The target was a bacterial bleomycin resistance protein. Its site centred on a helix and nearby loops, where nonpolar side chains and accessible backbone lay among charged residues.

The target sequence was: MSKLVAARQVLAVKDLAVSVAFYRDGLGFSIDFASEDWCFLSRDGVQLMLGHCPNALPAAQIGDHAYFAYIEVEAVDDLHAELCARGLAALPPPEDKPWGMREFMLSTPDGHRIVFGQETDAA

The binder, a nanobody numbered sequentially along its chain, started as: EVQLVESGGGLVQPGGSLRLSCAASGFTIDNDTFIGWVRRAPGKGEELVAYLIGFNIFTWYADSVKGRFTISADISKNTAYLQMNSLRVEDTAVYYCARLTFDEDVKVFFDYWGQGTLVTVSS

Predicted complex (target, then binder):
């Protein structure tokens, strides 16, 4: 009997070294595997695969629904404070949204948009 | 064609300040730029002091200088800076501006170096 086991985000990045530094040092990911053209990273249950694609269109040019991920988190305010302390510039603070989440967004050097969100107690 | 030229080193007393400059040519400092400062003290190996990604996305500092040093970039001058405050005798070293990458073992690798600028902190 077949079973889906896990999902990993696969992202095209222009410069692998830049993106690995950003996710590892900026977002606190650990490197699981690296080669000339690939780097696999994880933090807690969130896993991603960065592929070196120097000629890919920037993610910001895709238009609507260009979010890389919605990452559900515990203690979103603590995560925000951590990321600021790591060195992320001008990171907007978390805000409560009408859909029952407290969230903030960032953009990566490659133009991928990531939302980090936590369910509010009022939900 | 790629060149990194450091300036701003000198002799300063403990507690003093210096600003190092790194003029880049042969490439443009942009959101994909991974550039930093490495220092080499007499009889010691290289220490990565600080780096930045882009001109205002992410900055990283070694624990030994965090809170005292600030890395920045001015895109109009294609120049990176290291502002060094509250200098200590142990900050004495030749400081190199370097363009950074990761090698296949996911260790920081420097593909271009400047000539270095000497910083001496002594009474």
């Amino acid at each position: 009997m077949s079973k889906l086991v896990a999902a990993r985000q696969v992202l095209a990045v222009k410069d692998l070294a830049v993106s690995v530094a950003f996710y590892r040092d900026g977002l606190g990911f650990s490197i699981d595997f690296a080669s000339e053209d690939w780097c696999f990273l994880s933090r807690d249950g969130v896993q991603l695969m960065l592929g070196h694609c120097p000629n890919a269109l920037p993610a910001a040019q895709i238009g609507d629904h260009a979010y890389f991920a919605y990452i559900e988190v515990e203690a979103v305010d603590d995560l925000h404070a951590e990321l600021c302390a790591r060195g992320l510039a001008a990171l907007p603070p978390p805000e409560d949204k009408p859909w029952g989440m407290r969230e903030f967004m960032l953009s990566t050097p490659d133009g991928h948009r990531i939302v980090f969100g936590q369910e509010t107690d009022a939900a | 064609e790629v060149q990194l030229v450091e300036s701003g080193g000198g002799l300063v007393q403990p507690g003093g300040s210096l600003r190092l400059s790194c003029a880049a040519s042969g490439f443009t400092i942009d959101n994909d730029t991974f550039i930093g400062w490495v220092r080499r003290a007499p009889g010691k190996g290289e220490e990565l002091v600080a780096y930045l990604i882009g001109f205002n996305i992410f900055t990283w500092y070694a624990d030994s200088v965090k809170g005292r040093f600030t890395i920045s970039a001015d895109i109009s001058k294609n120049t990176a800076y290291l502002q060094m405050n509250s200098l200590r005798v142990e900050d004495t070293a030749v400081y190199y501006c370097a363009r950074l990458t990761f090698d296949e073992d996911v260790k920081v690798f420097f593909d271009y170096w400047g000539q270095g600028t000497l910083v001496t902190v002594s009474s």

Nothing was tested in a laboratory; all structures and effects on binding were computed. Each candidate was made from, and compared with, the best design up to that point, the parent sequence.

The first candidate combined Phe34→Val in the binder's CDR1 with Phe58→Asn in CDR2, and computed binding went down sharply. Phe34 had rested on target Ala17, Val18 and Ala21, while Phe58 had nestled among target Phe22, Asp25, Gly26, Arg86, Gly87 and Leu88. No reliable complex emerged, perhaps because so much aromatic surface was gone, though neither edit could be blamed alone.

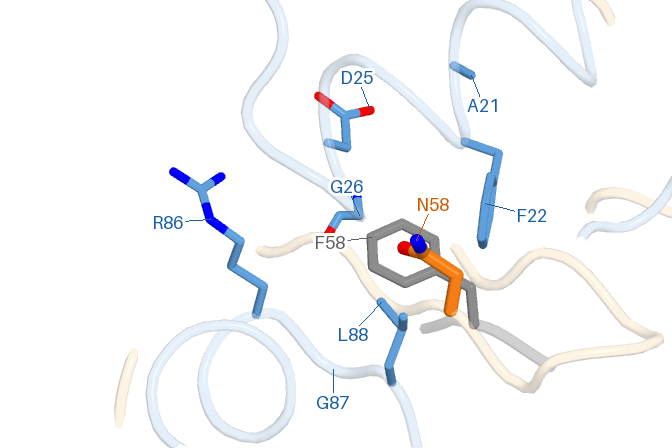
Phe58→Asn is shown near target Phe22, Asp25 and Leu88, with the old side chain gray, the new one orange and target residues blue. These views use one predicted model apiece and draw its polar contacts as dashes; the text goes by what most predictions agree on, which may be fewer bonds.

With Phe102→Leu in CDR3, predicted affinity increased, and this candidate became the parent sequence. Phenylalanine had touched target Ala17, Val20, Ala21 and Arg24. Leucine kept only Ala17 and Val20, but binder Val106 gained a backbone hydrogen bond to target Arg24. The smaller side chain may have left room for that bond.

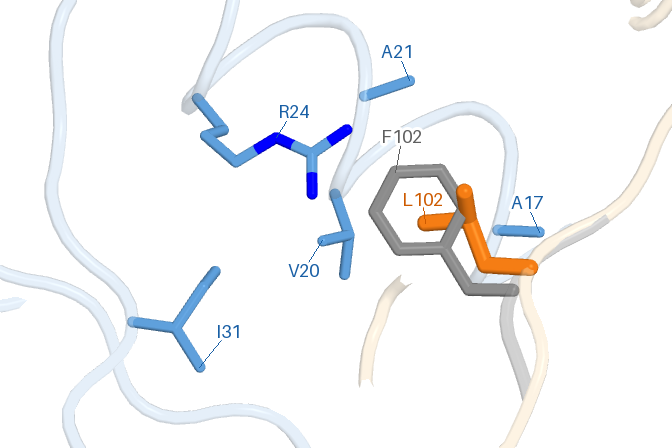
Phe102→Leu is shown beside target Ala17, Val20, Ala21 and Arg24.

Next came Tyr51→Glu in CDR2, and predicted binding was far weaker. Tyrosine had lain against target Asp25 and hydrogen-bonded to it; with glutamate, the binder could not be placed with confidence. Facing a carboxylate with another negative charge probably turned attraction into repulsion.

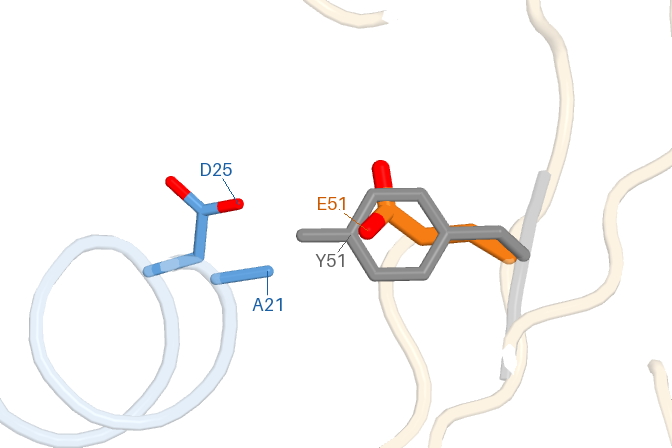
Tyr51→Glu is shown with target Ala21 and Asp25.

The candidate carrying Asn31→Phe in CDR1 and Ile57→Thr in CDR2 was expected to be a weaker binder. Phe31 settled against target Pro109, which asparagine had only grazed. However, Ile57 had packed against target Phe22 and Pro109 and made a backbone hydrogen bond with Ala89, whereas threonine managed only glancing contacts. That loss plausibly outweighed the gain.

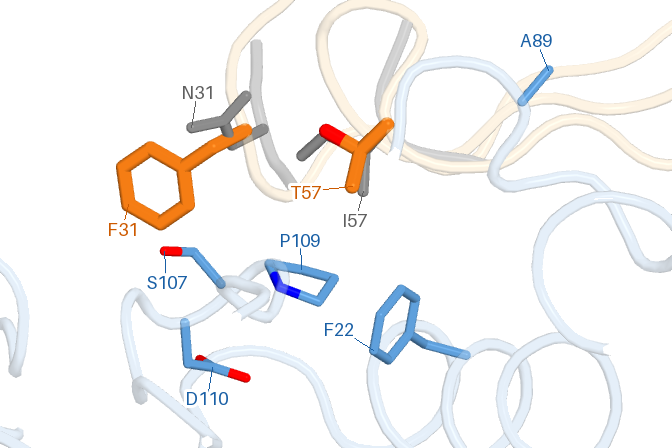
Asn31→Phe and Ile57→Thr appear with target Phe22, Ala89 and Pro109.

When Leu102→Phe was paired with Val106→Arg in CDR3, predicted affinity decreased greatly. Phe102 touched target Leu16, Ala17, Val20 and Ala34, and binder Glu104 reached target Ser35. Arg106, though, found no lasting partner, giving up valine's contact with target Ile31 and its bond to Arg24. A positive charge may have been unwelcome near that arginine, although its effect was not isolated.

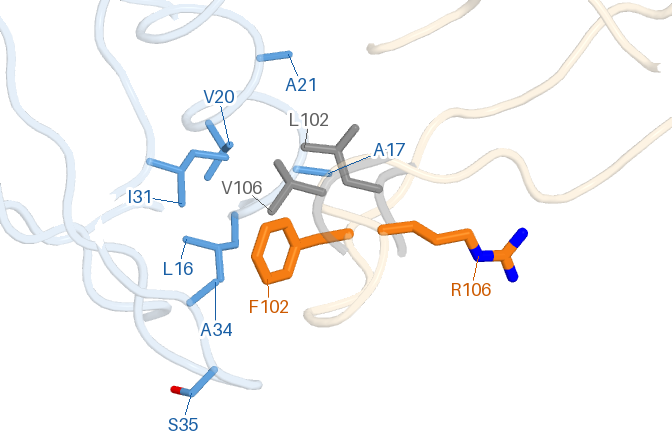
Leu102→Phe and Val106→Arg appear with target Ala17, Val20, Ile31 and Ala34.

After Asp32→Asn in CDR1, computed binding went up, and the edit was kept. Aspartate had formed a salt bridge with target Lys14 but also sat close to target Asp110. Asparagine instead hydrogen-bonded to the backbone of target Pro109. That bond and the relief from like charges apparently mattered more than the salt bridge and the contacts that binder Phe34 and Trp60 lost with target Ala17 and Asp25, respectively.

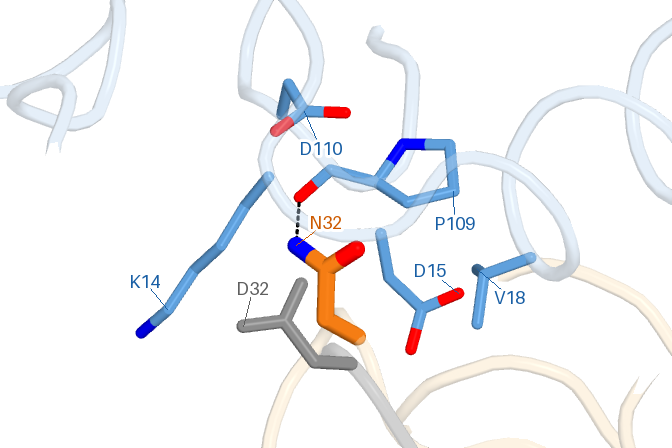
Asp32→Asn is shown among target Lys14, Pro109 and Asp110.

Ile53→Val in CDR2, together with Leu102→Pro, made predicted binding much weaker. Ile53 had covered target Ala21, Phe22 and Pro109, and Leu102 had met Ala17 and Val20. No dependable bound arrangement remained. Valine's shorter reach, proline's constraint on the backbone, or both could have been responsible.

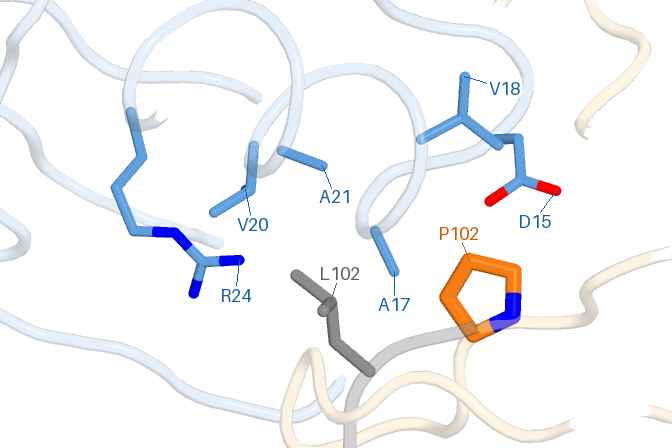
Leu102→Pro is shown beside target Ala17, Val20 and Ala21.

For Phe58→Trp with Thr59→Ser in CDR2, computed binding went down steeply. Tryptophan kept most of phenylalanine's neighbours and hydrogen-bonded to the backbone of target Arg86, while serine preserved the backbone bond to Gly87. Elsewhere, binder Tyr51 and Ile57 lost their hydrogen bonds to target Asp25 and Ala89, and binder Ile53 traded target Ala21 for Val18. The larger ring may have pushed the loop out of position.

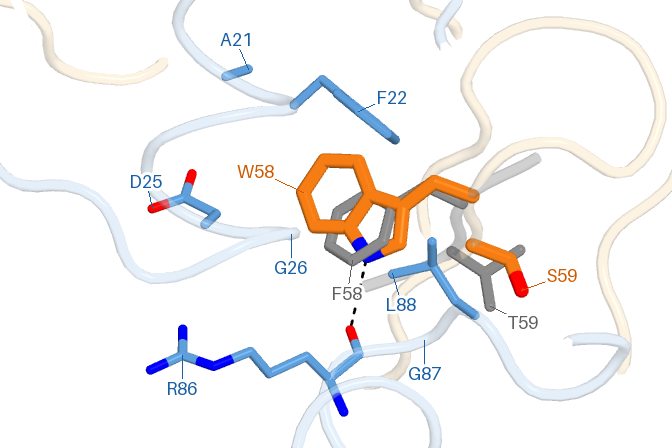
Phe58→Trp and Thr59→Ser appear with target Phe22, Asp25, Arg86 and Gly87.

Asn32→Glu and the CDR3 edit Thr101→Val gave a candidate expected to be a far weaker binder. Glutamate lost the bond to target Pro109 and returned a negative charge to the vicinity of Asp110, a likely penalty. Binder position 101 only brushed target Ala17 either way. Meanwhile, binder Phe34 regained target Ala17, and binder Phe58 lost target Arg86.

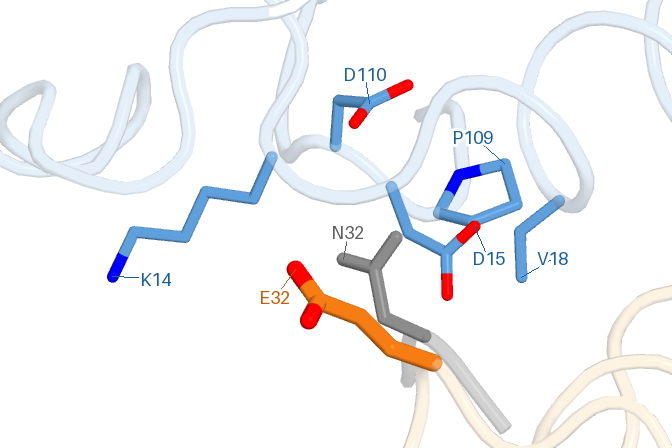
Asn32→Glu is shown among target Lys14, Pro109 and Asp110.

With Phe55→Pro in CDR2 and Phe109→Val in CDR3, predicted binding was stronger, and both edits entered the parent sequence. Neither binder position held a persistent target contact before or after, although binder Ile57 picked up packing against target Pro109. An effect on loop shape was possible, but the contacts did not settle the cause.

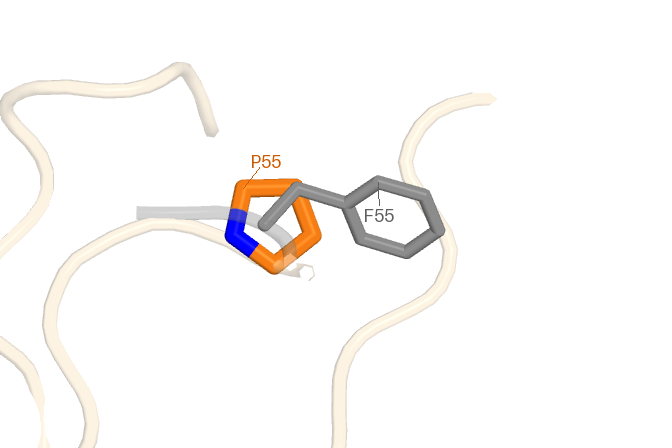
Phe55→Pro is shown with no target residue near enough to draw.

Asn32→Leu came with Phe110→Ala in CDR3; predicted affinity increased, and both were carried forward. Leucine exchanged the hydrogen bond to target Pro109 for packing against that proline and Lys14, whose hydrocarbon portions could suit a nonpolar neighbour. Binder position 110 had no stable target contact in either form, but its share of the gain could not be separated.

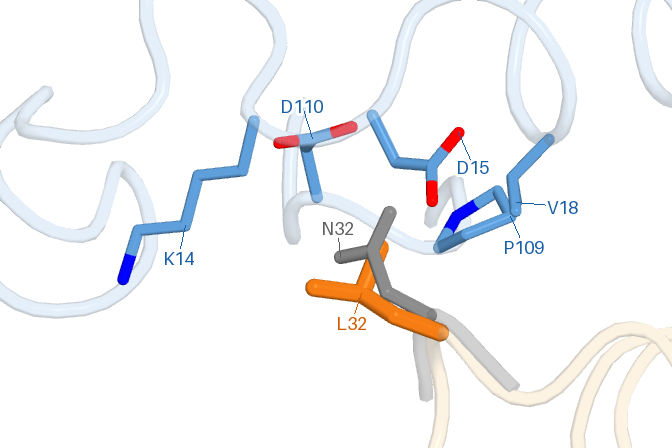
Asn32→Leu is shown among target Lys14, Pro109 and Asp110.

Thr59→Leu left computed binding about the same, so the parent sequence stood. The hydrogen bond with target Gly87 persisted. Because it joined backbone to backbone, the side chain presumably mattered little.

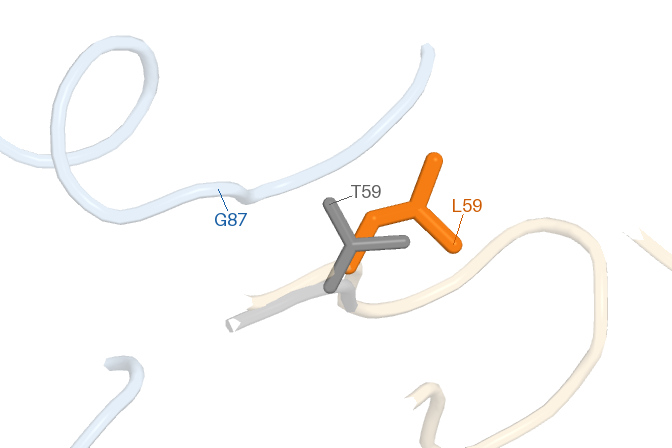
Thr59→Leu is shown beside target Gly87.

On combining Phe58→Ile with Val106→Leu, predicted affinity decreased markedly. Isoleucine retained target Gly26, Gly87 and Leu88 but no longer reached Phe22, Asp25 or Arg86. Leu106 kept valine's interactions and added target Ala34, which made the missing aromatic ring the likelier cause.

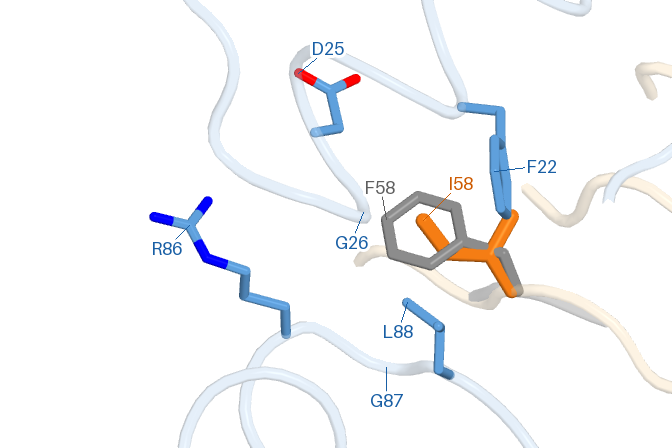
Phe58→Ile appears with target Phe22, Asp25, Arg86 and Leu88.

With Val106→Trp, predicted binding was essentially unchanged, and valine stayed. Tryptophan maintained the backbone bond to target Arg24 and the contact with Ile31, while adding Val20 and Ala34. There seemed to be room for bulk here, but no reward for it.

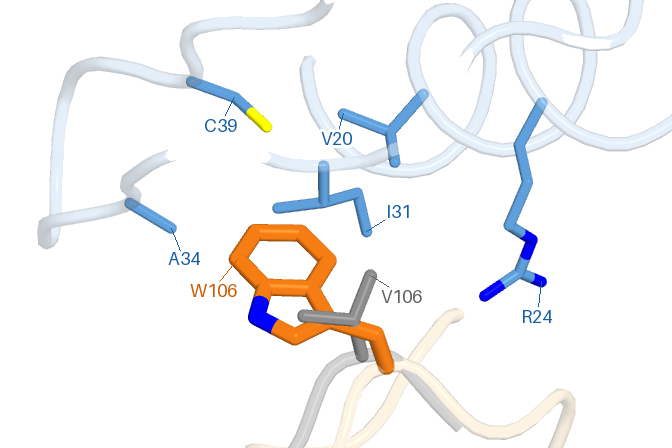
Val106→Trp appears with target Val20, Arg24, Ile31 and Ala34.

When Leu102→Phe was made alone, computed binding went down. The ring kept target Ala17 and Val20 and added Ala21, so lost contacts could not explain the result. It did agree with the earlier comparison of these two residues.

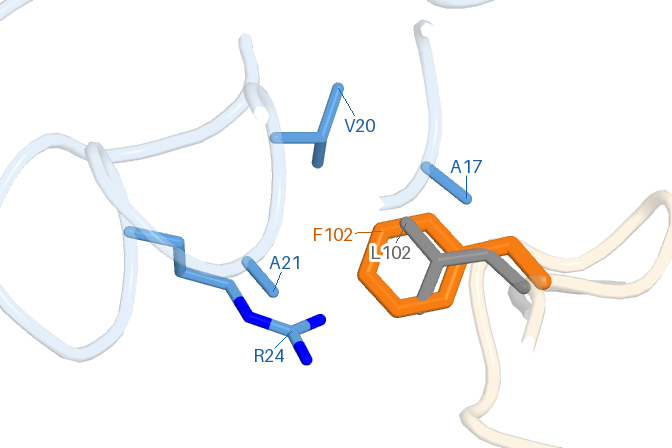
Leu102→Phe is shown beside target Ala17, Val20, Ala21 and Arg24.

The best design overall differed from the start by Asp32→Leu, Phe55→Pro, Phe102→Leu, Phe109→Val and Phe110→Ala, and was expected to be a far stronger binder, with a confidently modelled interface.

Its sequence was: EVQLVESGGGLVQPGGSLRLSCAASGFTIDNLTFIGWVRRAPGKGEELVAYLIGPNIFTWYADSVKGRFTISADISKNTAYLQMNSLRVEDTAVYYCARLTLDEDVKVVADYWGQGTLVTVSS

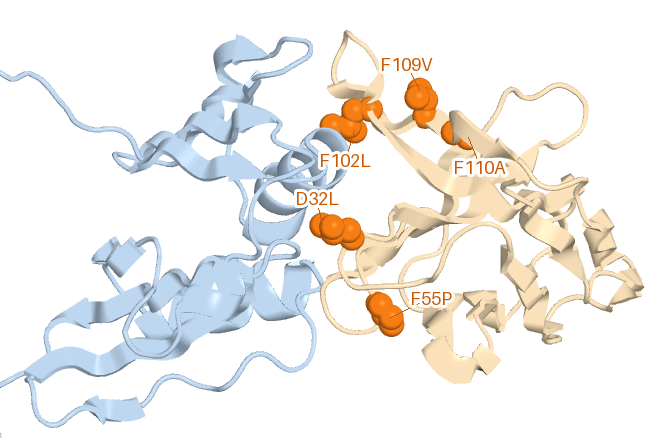
The whole final complex is shown with the target pale blue, the binder pale orange and side chains that differ from the start as orange spheres.

Taken together, the predictions favored a largely nonpolar interface built around CDR2. Binder Phe58 bridged the target's helix and the stretch from Arg86 to Leu88, Ile53 and Ile57 covered target Phe22 and Pro109, and Tyr51 offered a neutral hydrogen-bonding group to target Asp25. Along the helix, the binder kept an aromatic Phe34 and did better with leucine than phenylalanine at 102. Position 32 was best left uncharged. Backbone hydrogen bonds came from binder positions 57, 59 and 106, the last two tolerating larger nonpolar side chains.

The predictions argued against acidic residues at binder positions 51 and 32, near target Asp25 and Asp110. With less certainty, because the edits came in pairs, they also disfavored replacing Phe58, shrinking Phe34 or Ile53, and placing threonine at 57, proline at 102 or arginine at 106.